The binder covers a largely helical surface of 2-oxo-4-hydroxy-4-carboxy-5-ureidoimidazoline decarboxylase from Gammaproteobacteria, together with several adjoining loops. It is a 74-residue minibinder made of two helices joined by a short loop. All structures and effects on binding described here are computed, not measured.

Target sequence: MMLTELNQLSEQHAQQQLSSCCAAERWVEGMVSLRPFESVEQLCQQADIVWQQLSEADYLQAFEAHPKIGDVSSLREKYANTKAIAANEQSGAQHAAEATLQRLAQLNQDYQDKFGFIFIVFATGKSAEQMLELLEQRIHNSREQEIANAAANQMQITNLRLQKLLEVVK

Starting design, the initial running best: MSLKEIYRRMMNMVMEIIDELFFRIFERAAELNETPLGDHGRIRELQREIRAYMARIEALIDMLEYLIELYRSQ

Backbone model:
């Protein structure tokens, strides 16, 4: 959709379009109230400003709206246990296998269980290996650090979604 | 080559496949988190792919458990 179209939508229709980019209701309300935007660049700058002024509760509202993928954590835990048994039977390289399996067992569901929200990462320009490395590092952070990390990554996701909405990128 | 060595090689091969499938899930989950919330078709497609990978992993874990039993019996 063109920027001029977004600026001219009814409040309700603008809320629908902007909520597809970020589900935090206070962010959507702030963005609707800032219309008309002068440019896509100015829109994205205002999106960042509105986002940075929000509370933890607003951030959690955005994080919870991400689509769910099922119970991957239980599956990883089962595999980690079975892999440790296989390694022990073969060579007794138990400490190396245990460390790897312990790290793998802490993945997406353990992240969610520890922090109360899903692992949020801006994946554009990153390999799957880089994203897994980030998850392995970030699972050990404090909740306060992960709220900040997730919010920073969510802002990048929101910016990409806004650019897709305004047909700047495909 | 002994049966024990054959089962060891099969266990390692199965674990490599499981590791790759978990990477595939991670890639799809990252794309899912960047997909606009109104793009219901793409969201459902990514979720279906993730479920398919999970089902394959579950079957391969069962196979790995069986291979461990065969290895022990040697």
């Amino acid at each position: 959709m063109m920027l001029t179209e977004l600026n001219q939508l009814s409040e309700q229709h603008a809320q629908q379009q902007l909520s597809s980019c970020c589900a935090a209701e206070r962010w959507v309300e702030g963005m609707v109230s800032l219309r008309p935007f002068e440019s896509v660049e100015q829109l994205c700058q205002q999106a960042d400003i509105v986002w940075q002024q929000l509370s933890e509760a607003d951030y959690l509202q955005a994080f919870e709206a991400h689509p769910k993928i099922g119970d991957v954590s239980s599956l990883r835990e089962k595999y980690a246990n079975t892999k440790a048994i296989a390694a022990n039977e073969q060579s007794g390289a138990q400490h190396a296998a245990e460390a790897t399996l312990q790290r793998l067992a802490q993945l997406n569901q353990d992240y969610q269980d520890k922090f109360g929200f899903i692992f949020i990462v801006f994946a554009t320009g990153k390999s799957a290996e880089q994203m897994l490395e980030l998850l392995e590092q970030r699972i050990h952070n404090s909740r306060e650090q992960e709220i900040a990390n997730a919010a920073a990554n969510q802002m990048q996701i929101t910016n990409l979604r806004l650019q897709k909405l305004l047909e700047v990128v495909k | 080559m002994s049966l024990k060595e054959i089962y060891r090689r099969m266990m390692n091969m199965v674990m490599e496949i499981i590791d790759e499938l978990f990477f595939r899930i991670f890639e799809r989950a990252a794309e899912l988190n960047e997909t606009p919330l109104g793009d219901h078709g793409r969201i459902r497609e990514l979720q279906r792919e993730i479920r398919a990978y999970m089902a394959r992993i579950e079957a391969l874990i069962d196979m790995l458990e069986y291979l461990i039993e065969l290895y022990r019996s040697q």

Candidate 1 changes binder Leu37 to Asp and Glu58 to Val, and is predicted to be very harmful. In the binder's loop, Leu37 shares a backbone hydrogen bond with target Ser20 and rests against Pro67 and Arg161. Glu58, in helix 2, only grazes target Leu75. The variant cannot be placed reliably. A charge probably suits the leucine's site poorly, though the two changes are not separated.

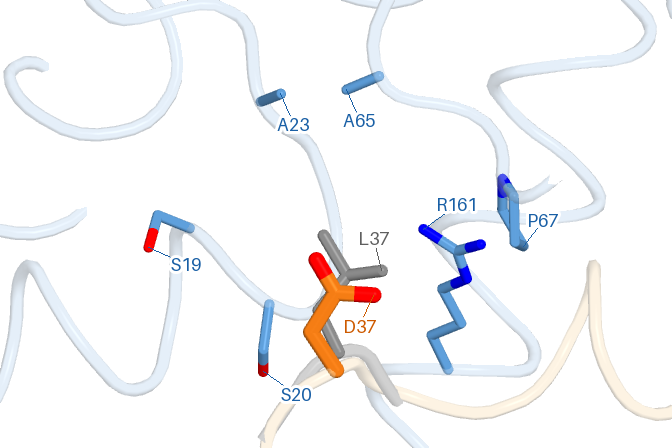
Leu37 to Asp, with the old side chain gray, the new one orange, and target residues including Ser20, Pro67 and Arg161 blue. These views use one predicted model apiece and draw its polar contacts as dashes; the text counts only contacts that most of the models share.

Candidate 2 changes Asn12 to Glu, Val14 to Ile and Phe26 to Asp, all in helix 1. The set is predicted to be strongly harmful, and no dependable complex emerges. Originally, Asn12 hydrogen-bonds to target Gln90, Val14 has no lasting contact, and Phe26 lies against target Ala128 and Met131. Putting a carboxylate on that nonpolar patch is a plausible cause.

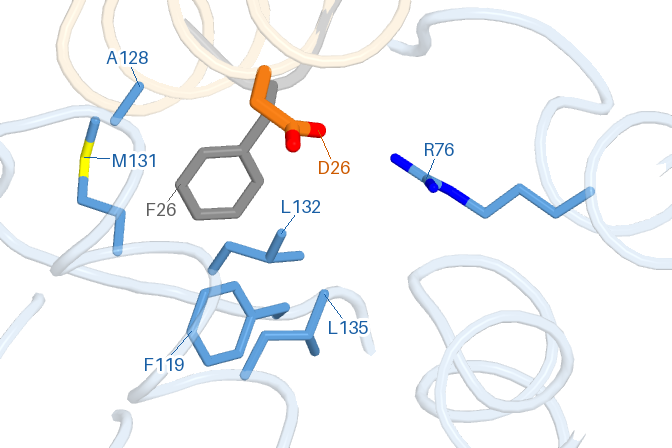
Phe26 to Asp, overlaid on the earlier pose near target Ala128 and Met131.

Candidate 3 combines Asn12 to Glu, Met15 to Ile and Phe26 to Asp, and is also predicted to be very harmful. Met15 normally contacts target Tyr79, Lys83 and Ala86, but the variant's position is too uncertain to describe new contacts. Suspicion falls on the changes shared with candidate 2, without singling out either.

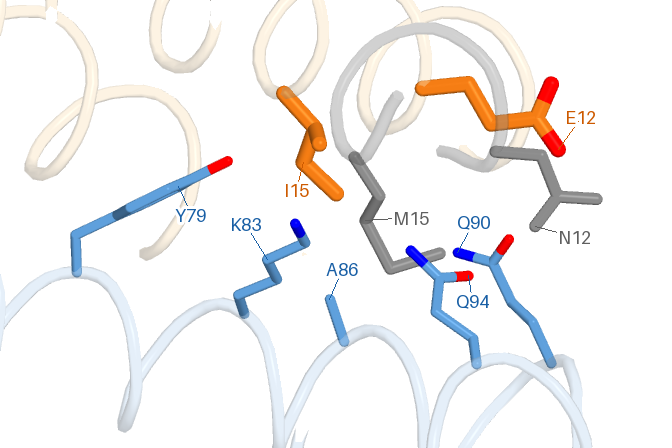
Met15 to Ile and Asn12 to Glu, with target Tyr79, Lys83, Ala86 and Gln90.

In candidate 4, Phe26 to Gly and Leu37 to Phe are together predicted to be severely harmful. Again the binder finds no convincing placement. Glycine removes the ring that meets target Met131 and tends to destabilize helices, while phenylalanine may be too bulky beside target Ser20 and Pro67. Either could account for the loss.

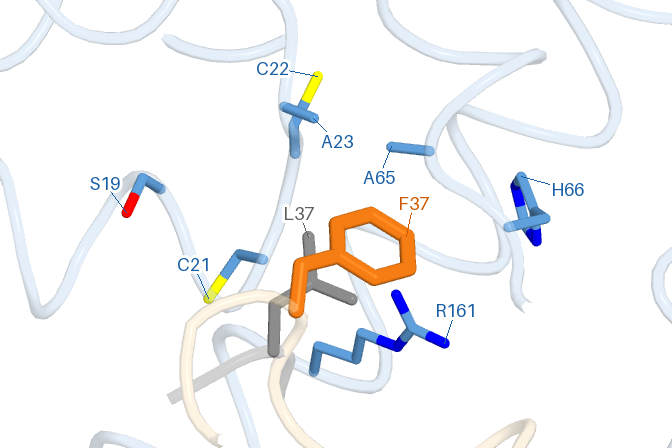
Leu37 to Phe, with target Cys21, Ala65, His66 and Arg161.

Candidate 5 carries Arg8 to Gln, Asn33 to His and Gln47 to Ile, a combination predicted to be very harmful. In the running best, Arg8 touches target Gln90 and Gln47 hydrogen-bonds to the backbone of target Lys68. Asn33, near the end of helix 1, hydrogen-bonds to target His66 and, through its backbone, to target Arg161. Isoleucine has no side-chain donor and histidine may fit poorly, but without a reliable structure both explanations are tentative.

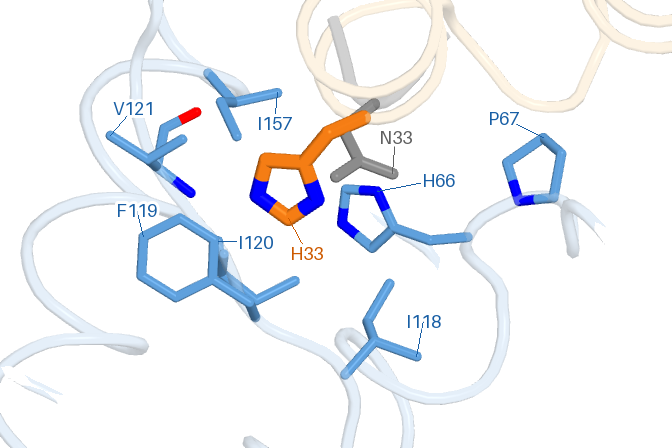
Asn33 to His, superimposed on the earlier pose beside target His66, Val121 and Ile157.

Asp19 to Leu and Asn33 to Leu make up candidate 6, which is predicted to be strongly harmful. In the middle of helix 1, Asp19 hydrogen-bonds to target Tyr79 and forms a salt bridge with Lys83. Leucine can supply neither these interactions nor the bond from Asn33 to target His66, which may be why the complex is unresolved.

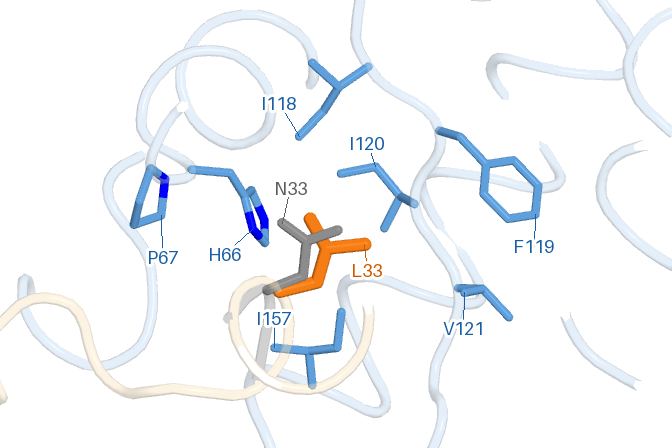
Asn33 to Leu, overlaid on the earlier pose near target His66, Pro67 and Val121.

Candidate 7 changes Ala30 to Asn and Tyr71 to Arg. The pair is predicted to be very helpful, and both carry forward in the new running best. Ala30, in helix 1, only skims target Ala123, whereas the larger Asn30 settles against it. Near the end of helix 2, Arg71 keeps tyrosine's contact with target Glu89 and the hydrogen bond to its backbone, while bringing a complementary charge. Elsewhere, binder Glu65 gains a hydrogen bond to target Thr82, and binder Asp19 and Phe22 reach target His95 and Glu98, respectively. Closer fit and charge matching may both contribute.

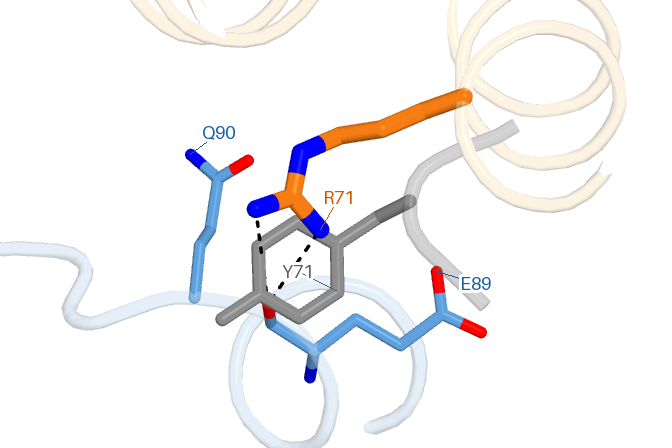
Tyr71 to Arg, with target Glu89 and Gln90.

Candidate 8 introduces Ile18 to Trp and Asn33 to Leu, and is predicted to be very harmful relative to candidate 7. There, Ile18 leans on target Tyr79 and Asn33 bonds to target Arg161 through its backbone. The variant has no trustworthy placement. Tryptophan may crowd Tyr79, and Leu33 appears in another poor result, although leucine could in principle keep a backbone bond.

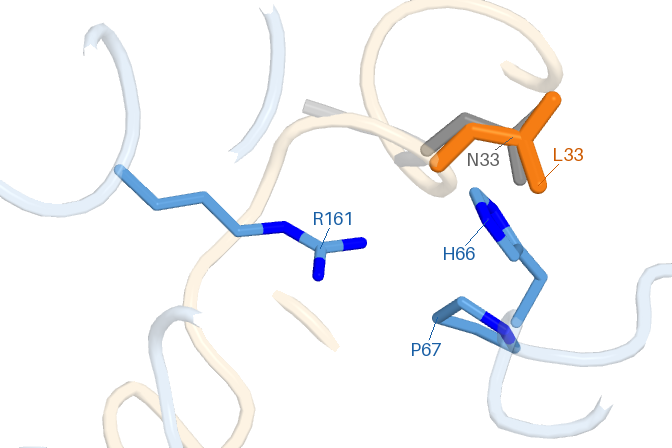
Asn33 to Leu, placed on the earlier pose with target His66, Pro67 and Arg161.

For candidate 9, Phe26 to Ser and Arg71 to Lys are predicted to be severely harmful. Phe26 in the running best contacts target Leu101, Leu104, Ala128 and Met131, a hydrophobic patch that serine is unlikely to fill. Lysine keeps the charge facing target Glu89 but has fewer ways to hydrogen-bond. Serine seems the likelier problem, though the modelled complex is too uncertain to check.

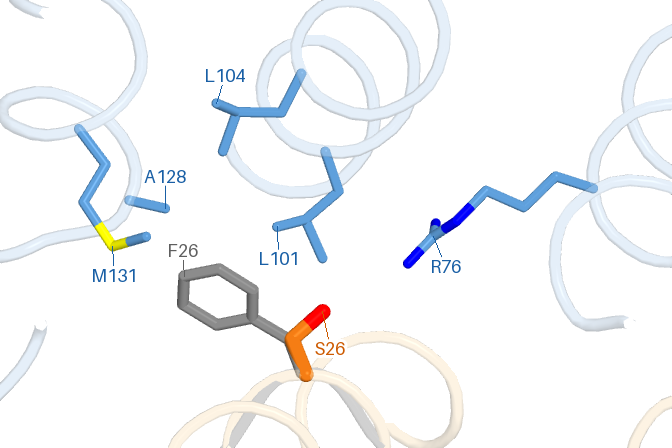
Phe26 to Ser, overlaid on the earlier pose among target Leu101, Leu104, Ala128 and Met131.

Candidate 10 pairs Leu37 to Lys with Arg71 to Trp, and is predicted to be very harmful. The binder shifts to a different arrangement. Lys37 keeps none of leucine's contacts with target Ser20, Pro67 and Arg161, and Trp71 meets target Pro67 instead of Glu89. Disturbing both ends of the interface at once may leave too little to hold the original orientation.

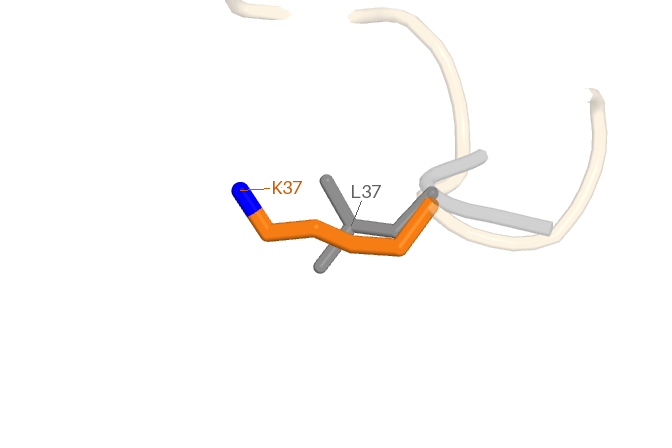
Leu37 to Lys, with the earlier binder overlaid on the new pose and no target residues drawn.

Candidate 11 changes Phe23 to Glu, Phe26 to Glu and Asn33 to Arg. These are predicted to be strongly harmful, leaving no well-defined complex. Both phenylalanines normally touch target Leu101, so replacing them probably forces neighboring negative charges against a nonpolar surface. The long arginine could add repulsion near target Arg161.

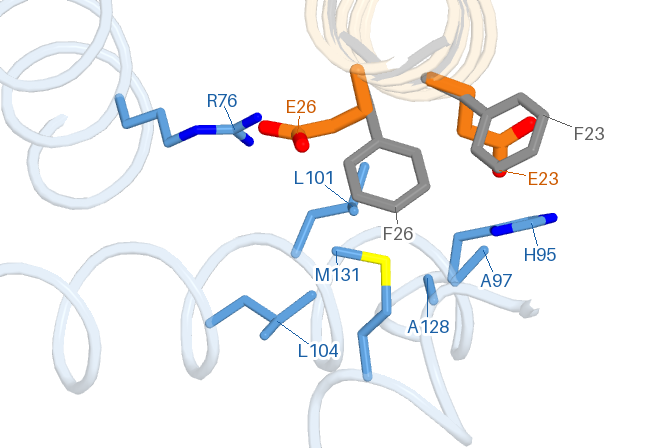
Phe26 to Glu and Phe23 to Glu, superimposed on the earlier pose near target Leu101, Leu104 and Met131.

Met15 to Ile, Asn33 to Gln and Arg71 to Tyr form candidate 12, predicted to be harmful, though less so than the earlier losses. Ile15 keeps its backbone hydrogen bond to target Tyr79 but no longer nestles against that residue. Gln33 retains the bond to target Arg161, adds hydrogen bonds to the backbones of target Val121 and Ala123, and touches Ile157. Tyr71 still meets target Glu89 but loses the hydrogen bond. Elsewhere, binder Glu34 fits less closely against target Ala123. The losses apparently outweigh whatever glutamine adds.

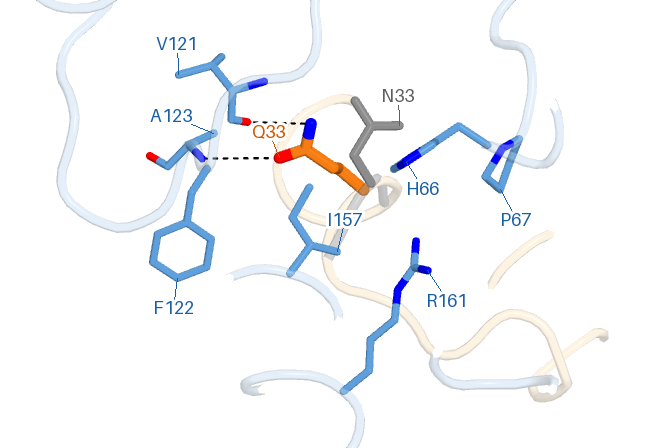
Asn33 to Gln, with target Val121, Ala123, Ile157 and Arg161.

Candidate 13 changes Asp19 to Glu, Gln47 to Tyr and Met54 to Glu. It is predicted to be helpful and becomes the running best, carrying all three forward. In candidate 7, Asp19 sits close to the like charge of target Glu98. Glu19 still touches that residue without the close charge pairing, keeps the hydrogen bond to target Tyr79, and forms a salt bridge with Lys83. In helix 2, Tyr47 preserves the bond to the target Lys68 backbone, while Glu54 stays against target Val72 and Leu75 but leaves Asp71. Binder Pro36 gains contact with target Leu165, and binder Met15 loses its backbone bond to Tyr79. The longer reach of Glu19 is a reasonable explanation, but it is not tested alone.

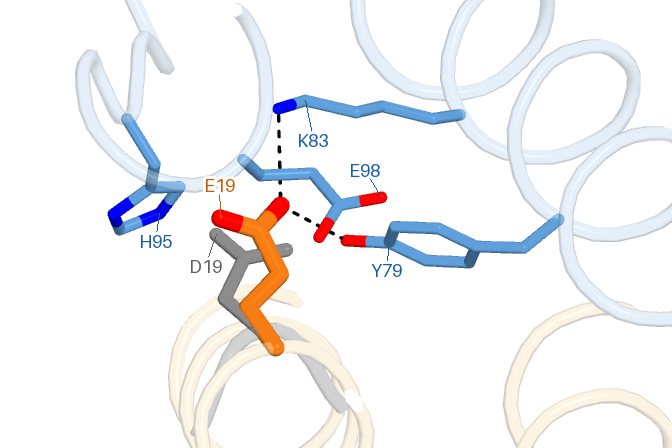
Asp19 to Glu, with target Tyr79, Lys83, His95 and Glu98.

Candidate 14, with Pro36 to Leu and Glu54 to Met, is predicted to be very harmful. Pro36 sits in the loop against target Arg161, Lys164 and Leu165, and the variant cannot be positioned with any certainty. Because methionine at position 54 is tolerated in earlier running bests, losing proline's fit or rigidity is the more likely cause.

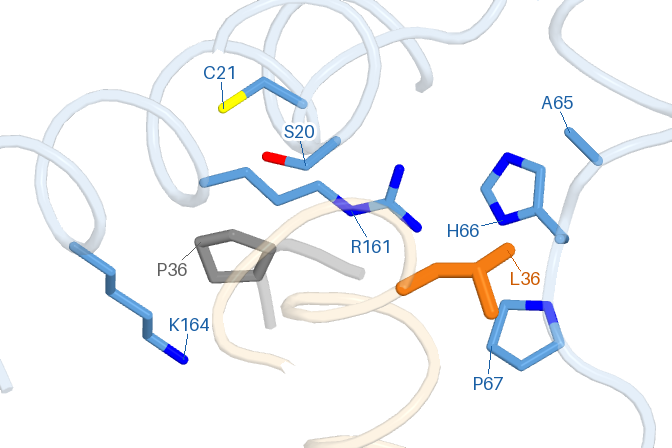
Pro36 to Leu, overlaid on the earlier pose near target Pro67, Arg161 and Lys164.

Candidate 15 changes Arg8 to Lys, Phe22 to Ile and Glu31 to Gln, all in helix 1, and is predicted to be strongly harmful. Lys8 loses the contact with target Gln90. Where Phe22 lies against target Leu75, Arg76 and Tyr79, Ile22 only brushes nearby residues. Glu31 has no stable partner, and Gln31 just reaches target Lys164. The missing aromatic surface probably matters most, though the other changes may contribute.

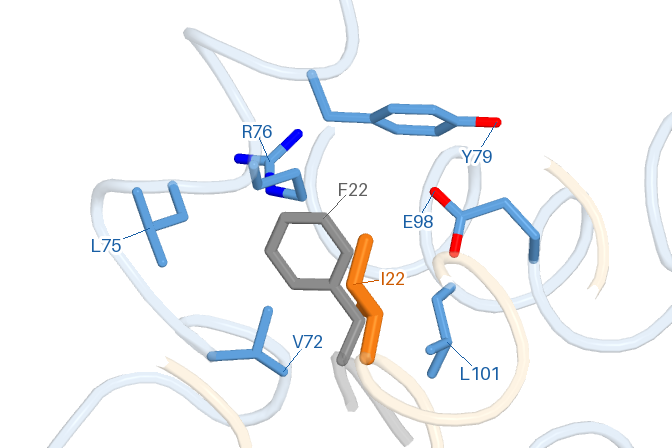
Phe22 to Ile, with target Val72, Leu75, Arg76 and Tyr79.

The best design overall is candidate 13, predicted to bind far better than the start. It carries Asp19 to Glu, Ala30 to Asn, Gln47 to Tyr, Met54 to Glu and Tyr71 to Arg.

Final sequence: MSLKEIYRRMMNMVMEIIEELFFRIFERANELNETPLGDHGRIRELYREIRAYEARIEALIDMLEYLIELRRSQ

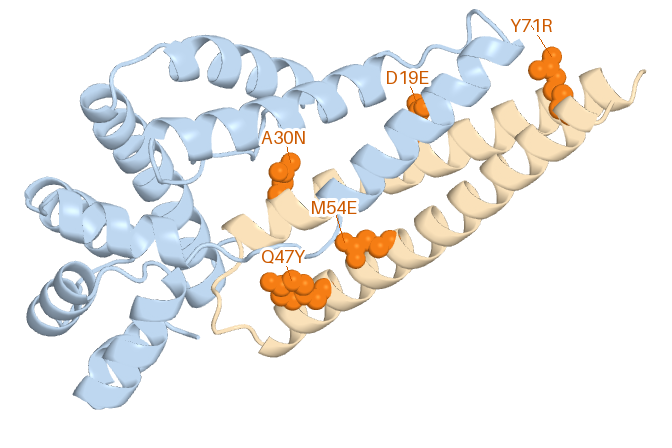
The whole final complex, with the target pale blue, the binder pale orange, and side chains that differ from the start as orange spheres.

Every candidate combines changes, so preferences at single positions remain inferences. The predictions favor an aromatic center, with binder Phe22 against target Leu75, Arg76 and Tyr79, and binder Phe26 on the target's Leu101 and Met131 patch. Around the binder's turn, they favor keeping Asn33, Pro36 and Leu37. Binder Glu34, which hydrogen-bonds to target Ala123 and Thr124, also looks important but is never varied.

Around that center, the predictions favor polar side chains long enough to meet a partner on the target: Glu19 for Tyr79 and Lys83, Asn30 for Ala123, a hydrogen-bond donor at position 47 for the Lys68 backbone, and Arg71 for Glu89. They disfavor designs that make the central phenylalanines small or acidic, put charge or an aromatic ring at position 37, give up the loop proline, or replace the polar residues at positions 19 and 33 with leucine.